# A nanobody against a bacterial glutaredoxin domain

Our target is a glutaredoxin domain-containing protein from bacteria.

Target sequence: MTIDVYGATWCGDCRQAKNTLDKLGAAYTWHNIEEEEGAADRAVAISGQMHIPVVRYDDGSFQVEPSAVDIKNKLQELGLLAD

Starting nanobody, numbered sequentially along the chain: QVQLVESGGGLVQAGGSLRLSCAASGNLGRFNLYGWYRQTPGSQRELVATILMRRGKEAGNTNYVDSVKGRFTISGDNAKNTVYLQMSSLKPEDTAVYYCNLQTLRSSSRGYGDYWGQGTQVTVSS

Every structure and outcome here comes from computer prediction, and none from an assay.

## The surface around the target's Met50

Round one is Phe31→Asp + Leu52→Asp, and the variant's predicted grip is far looser than that of the parent, our name for the best design so far. In the parent, Phe31 of CDR1 lies against the target's Ile33, Glu34, Ala40 and Met50, while Leu52 of CDR2 covers its Ala40 and Asp41. With the aspartates, the model cannot place the binder reliably. Negative charge probably suits neither spot, since both combine greasy surface with a nearby acid, but we cannot divide the blame.

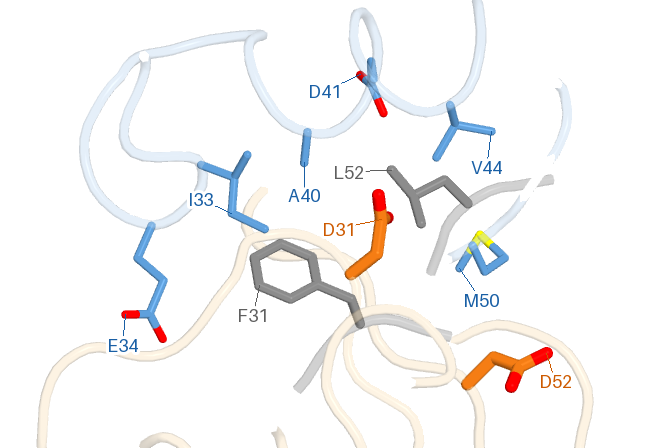
Phe31→Asp + Leu52→Asp near the target's Ile33, Glu34, Ala40, Asp41 and Met50, with old side chains in gray, new ones in orange and target residues in blue. Dashes in these pictures mark polar contacts in a single prediction; the discussion ignores those that don't recur across predictions.

Round two tries Phe31→Arg alone, and predicted binding worsens sharply. Again no trustworthy arrangement emerges. You might expect arginine to pair with the target's Glu34, but the ring it replaces also covers Ile33, Ala40 and Met50, and a flexible, charged chain is probably a poor substitute there.

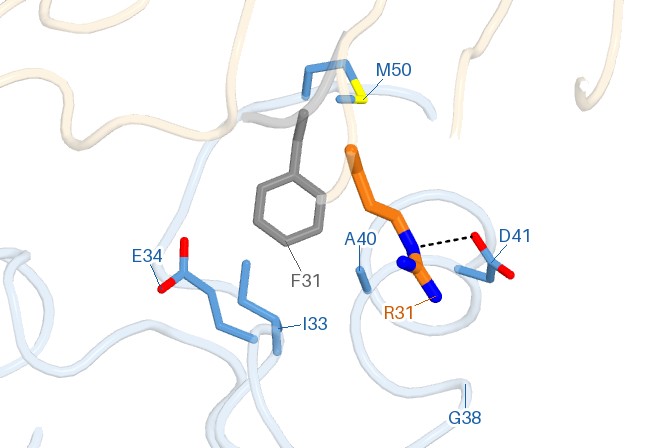
Phe31→Arg beside the target's Ile33, Glu34, Ala40, Asp41 and Met50.

## CDR3 and its CDR1 neighbours

Round three, Ser107→Arg, seems to help binding in the model. The serine, in CDR3, rests against the target's Trp10. Arginine keeps that contact and also reaches the target's Glu34 to make a salt bridge. Its long stem can lie along a tryptophan while its charged tip meets an acid, which plausibly explains the gain. We carry Arg107 forward.

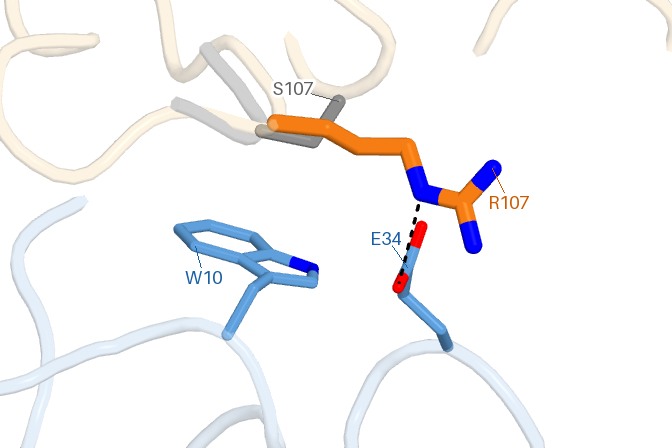
Ser107→Arg with the target's Trp10 and Glu34.

In round four we evaluate Leu33→Ile, and the result is predicted to be a much looser binder than the parent. The binder's Leu33, in CDR1, nestles against the target's Val44, Gln49 and Met50. With isoleucine, the model finds no dependable way to dock. The two side chains are equally large and similarly greasy, but isoleucine branches right next to the backbone, so I suspect this site is particular about shape.

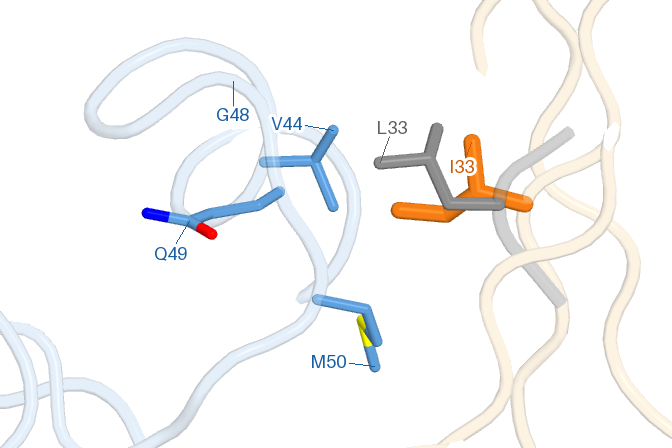
Leu33→Ile facing the target's Val44, Gly48, Gln49 and Met50.

Round five introduces Asp114→Glu, and the computed affinity rises. Neither side chain at this CDR3 position touches the target consistently. What changes is the binder's nearby Tyr112, which gains contact with the target's Met50 and a hydrogen bond to its His51. Perhaps the longer acid lets the loop settle differently, though the contacts offer no direct explanation. Glu114 joins the parent.

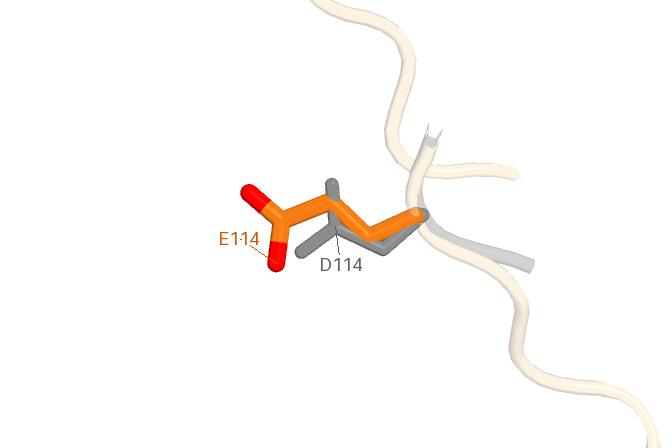
Asp114→Glu, with no target residue near enough to be drawn.

In round six, Arg30→Ile + Ser108→Ala raises predicted binding. In CDR1, position 30 trades a salt bridge with the target's Glu34 for simple packing against it. In CDR3, Ser108 only grazes the target's Trp10, and alanine just brushes Trp10 and Cys11. Next door, the binder's Ser109 gains a backbone-to-backbone hydrogen bond with the target's Gly12.

Arg107 already pairs with Glu34, so the arginine at 30 may be dispensable. Neither swap is tested alone, so the credit goes to the pair, and both are carried forward.

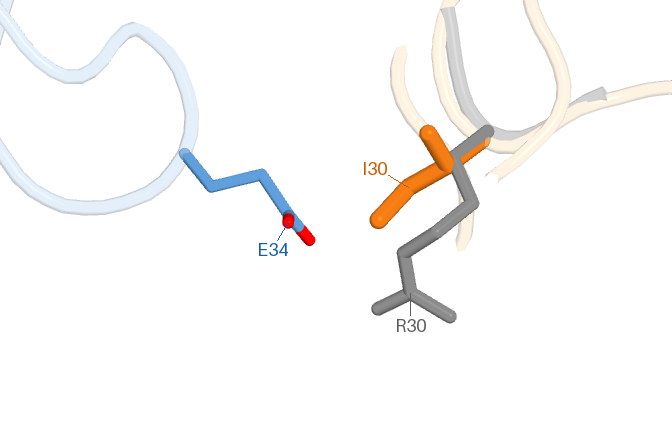
Arg30→Ile next to the target's Glu34.

Round seven is Leu33→Ile + Leu105→His, and this variant's modelled hold on the target is far weaker than before. In the parent, Leu33 meets the target's Val44, Gln49 and Met50, and Leu105 of CDR3 sits among its Trp10, Met50 and Ile52. The variant has no reliably predicted placement. A polar histidine looks ill suited to such oily neighbours, but isoleucine at 33 was enough to do this in round four, so we learn little about position 105.

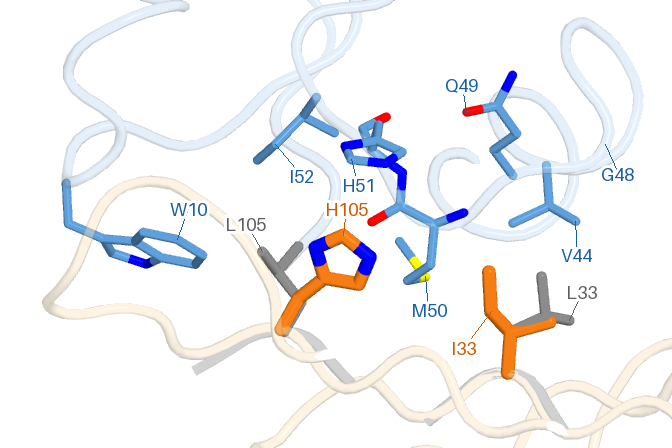
Leu33→Ile + Leu105→His laid onto the parent's pose, with the target's Trp10, Val44, Gln49, Met50 and Ile52.

## Around the target's Asp41, Glu34 and Gly48

Round eight brings Leu52→Tyr + Ser109→Ala, and binding is predicted to worsen. The binder's Tyr52 keeps the leucine's contacts with the target's Ala40 and Asp41 and extends to Met50. Ala109 retains the serine's hydrogen bonds to the target's Trp10 and Gly12, which run between backbones and need no hydroxyl.

Elsewhere, the binder's Phe31 reaches the target's Trp10, and its Arg54 and Asn61 gain hydrogen bonds to the Glu34 backbone and to Asp41, respectively. Its Ile30, meanwhile, leaves Glu34. These contacts do not explain the decline, and either swap could be responsible. We keep the parent.

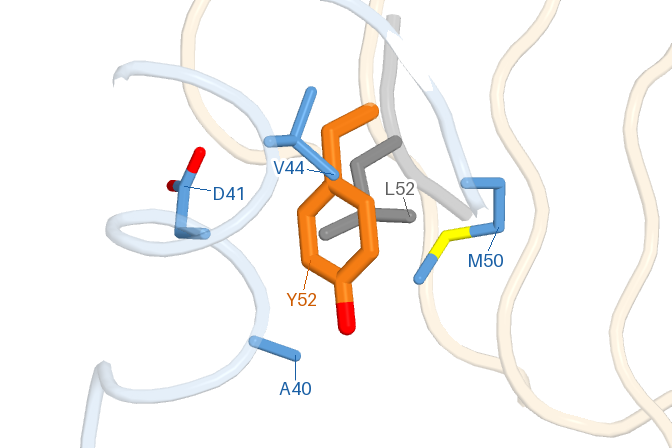
Leu52→Tyr near the target's Ala40, Asp41, Val44 and Met50.

Round nine, Arg107→Tyr, appears to hurt binding badly in the prediction. Tyrosine still leans on the target's Trp10, but offers Glu34 only a hydrogen bond where arginine made a salt bridge. The binder's Ser109 also exchanges its backbone bond to the target's Gly12 for one from its side chain. The likely lesson is that position 107 needs the positive charge, especially now that position 30 no longer supplies one.

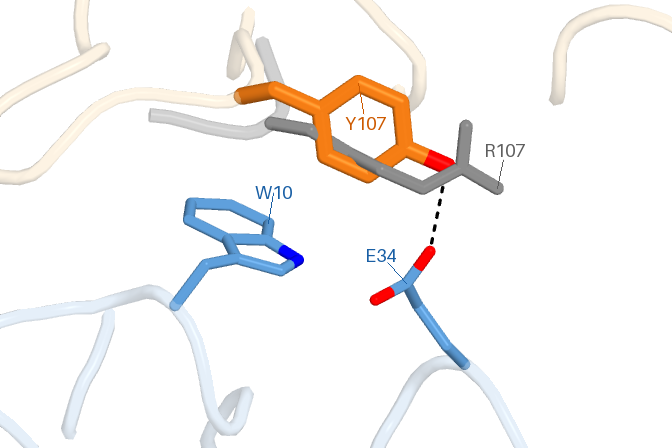
Arg107→Tyr alongside the target's Trp10 and Glu34.

Round ten tests Leu33→Arg, and the computed result is a far weaker binder than the parent. Arginine hydrogen-bonds to the backbone of the target's Gly48 and still touches Met50, but gives up Val44 and Gln49.

The disturbance spreads. The binder's framework residue Asn61 loses its backbone hydrogen bond to the target's Asp41, and Leu105 comes away from Met50. The binder's Gln103 now leans on Met50 but loses its hydrogen bond to that residue's backbone. Leucine's fit at 33 seems to help seat the surrounding interface.

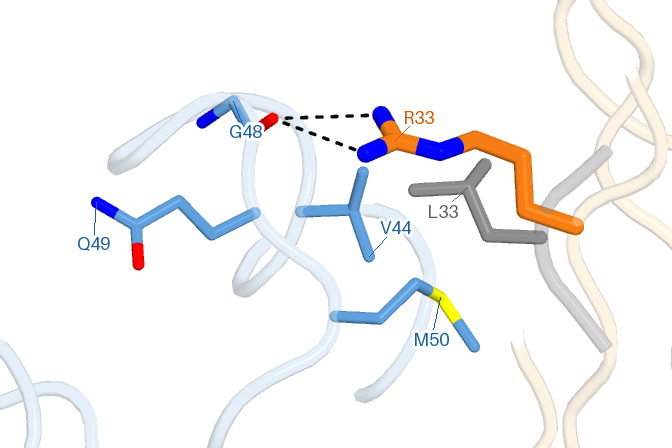
Leu33→Arg among the target's Val44, Gly48, Gln49 and Met50.

With Ile30→Gly + Arg107→His in round eleven, predicted affinity falls steeply. Both binder positions let go of the target's Glu34: glycine has no side chain to offer, and histidine, shorter than arginine and mostly uncharged, keeps only Trp10. The backbone bond from the binder's Ser109 to the target's Gly12 disappears too. We cannot separate the swaps, but the result agrees with round nine in suggesting that the salt bridge matters.

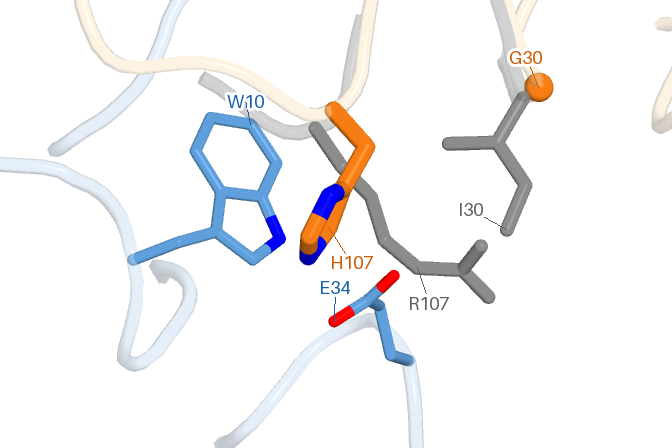
Ile30→Gly + Arg107→His, shown with the target's Trp10 and Glu34.

## From the target's His51 across to Trp10

In round twelve, Tyr112→Arg keeps predicted binding about steady. The CDR3 tyrosine lies against the target's Met50 and His51 and hydrogen-bonds to the histidine. Arginine stays against His51, drops the rest, and forms a salt bridge with the target's Glu65. The binder's Arg54 also picks up a hydrogen bond to the backbone of the target's Glu34. Gains and losses may simply cancel, and the parent stays.

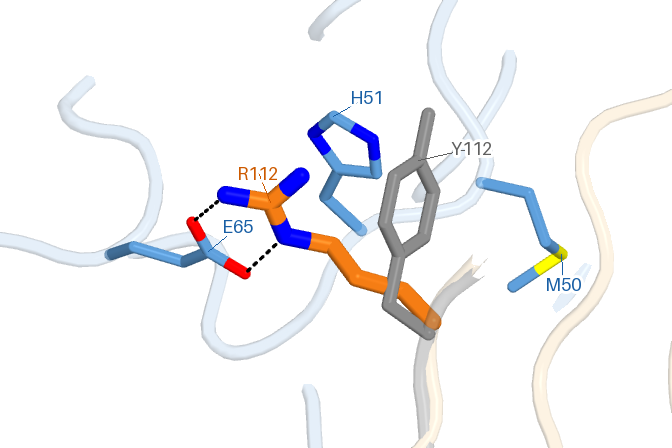
Tyr112→Arg with the target's Met50, His51 and Glu65.

Round thirteen is Phe31→His, whose predicted grip is much looser than the parent's. Histidine still touches the target's Ile33 and Met50, but it loses Ala40 and replaces packing against Glu34 with a hydrogen bond. The binder's Ser109 again loses its backbone bond to the target's Gly12. Keeping a ring is apparently not enough: this patch seems to prefer phenylalanine's larger, nonpolar face.

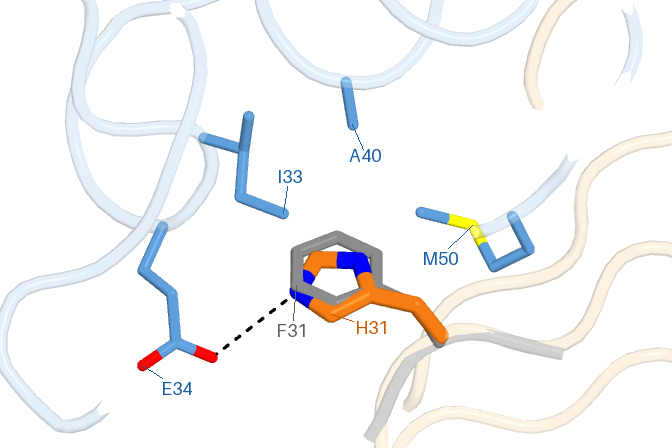
Phe31→His against the target's Ile33, Glu34, Ala40 and Met50.

For round fourteen we have Ile30→Val + Leu33→Val, and modelled binding drops a long way. Each swap shortens a binder side chain by one carbon. Val30 no longer stays in touch with the target's Glu34, and Val33 keeps Val44 and Met50 but misses Gln49. Either loss could matter. Still, valine branches next to the backbone just as isoleucine does, which fits the idea that position 33 needs leucine's shape.

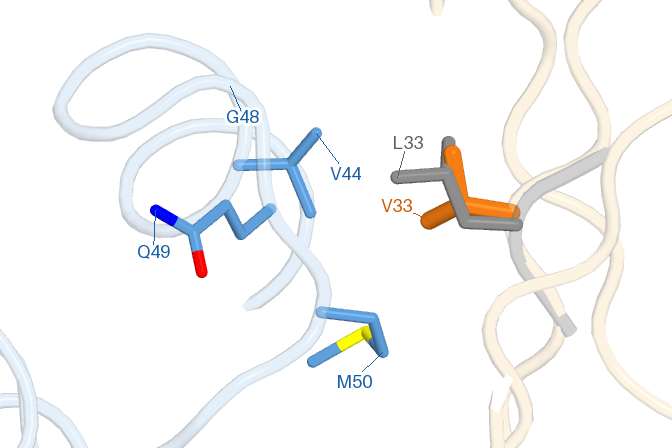
Leu33→Val near the target's Val44, Gly48, Gln49 and Met50.

Round fifteen, Leu105→Thr + Ser109→Asn, looks very costly to predicted binding. Threonine keeps the target's Trp10 and Met50 but falls short of its Ile52. Asparagine abandons the serine's backbone bonds to the target's Trp10 and Gly12, resting against Gly12 and hydrogen-bonding to Asp13 instead.

The binder's Tyr112 also shifts from the target's Met50 toward Glu65, and Gln103 gains a hydrogen bond to the target's His51. Thinner hydrophobic packing and a repositioned CDR3 are both plausible causes, and this pair cannot tell them apart.

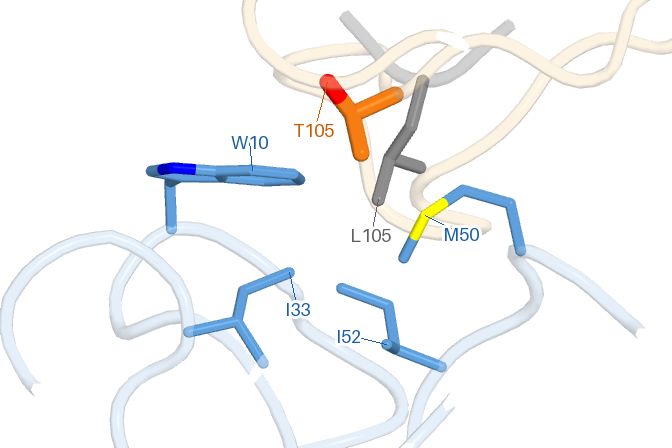
Leu105→Thr amid the target's Trp10, Ile33, Met50 and Ile52.

Round sixteen evaluates Phe31→Tyr + Ala108→Tyr, and we get a binder predicted to be looser than the parent. Tyr31 keeps all of phenylalanine's partners and adds a hydrogen bond to the backbone of the target's Ile33. Tyr108 settles against the target's Trp10, which alanine only skimmed. Yet the binder's Ile30 loses the target's Glu34, and Ser109 loses its backbone bond to Gly12. The added bulk may nudge neighbours out of place, though we cannot say which tyrosine is responsible.

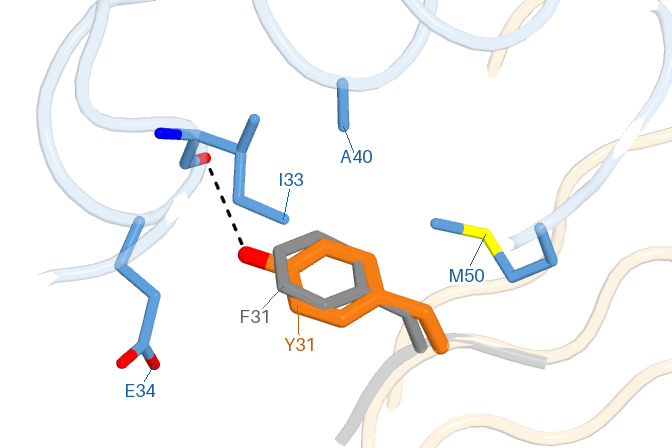
Phe31→Tyr beside the target's Ile33, Glu34, Ala40 and Met50.

With Tyr112→Val in round seventeen, the computed affinity holds roughly steady. Valine touches the target's Met50 and His51 without the tyrosine's hydrogen bond. The binder's Arg54 gains packing and a hydrogen bond at the target's Glu34, while Ser109 loses its backbone bond to Gly12. So that bond can go without a clear penalty, and position 112 appears tolerant. The parent is unchanged.

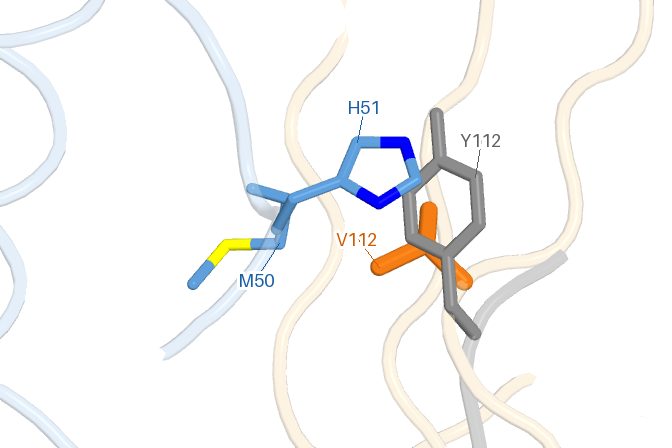
Tyr112→Val next to the target's Met50 and His51.

## The interface as a whole

The best design is the parent from round six, carrying Arg30→Ile + Ser107→Arg + Ser108→Ala + Asp114→Glu. It is predicted to bind far better than the starting nanobody, and the model is confident about its interface.

Final sequence: QVQLVESGGGLVQAGGSLRLSCAASGNLGIFNLYGWYRQTPGSQRELVATILMRRGKEAGNTNYVDSVKGRFTISGDNAKNTVYLQMSSLKPEDTAVYYCNLQTLRRASRGYGEYWGQGTQVTVSS

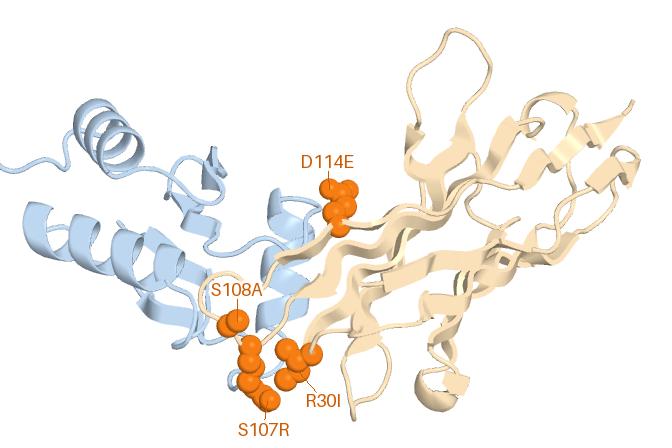
The whole final complex, with the target in pale blue, the binder in pale orange and the side chains that differ from the start as orange spheres.

So what does this target want? The predictions favor nonpolar side chains fitted closely around its Met50. The clearest cases are the binder's Phe31, which also covers the target's Ile33, Glu34 and Ala40, and the binder's Leu33, against Val44 and Gln49. They also support keeping the binder's Leu105, by the target's Trp10 and Ile52, and its Leu52, by Ala40 and Asp41, although these are only ever changed in pairs.

Around that core, the predictions favor a long, positive side chain at 107, lying along the target's Trp10 and pairing with Glu34. The best design also keeps hydrogen bonds from the binder's Asn61 to the target's Asp41, from Gln103 to the Met50 backbone, and from the Ser109 backbone to Trp10 and Gly12. Ile30 and Ala108 are favored together, and Glu114 seems to help indirectly. Position 112 accepts tyrosine, arginine or valine about equally.

The predictions argue against charge or a small polar ring at 31, against charge or branching next to the backbone at 33, and against giving up the salt bridge at 107 for a new hydrogen bond.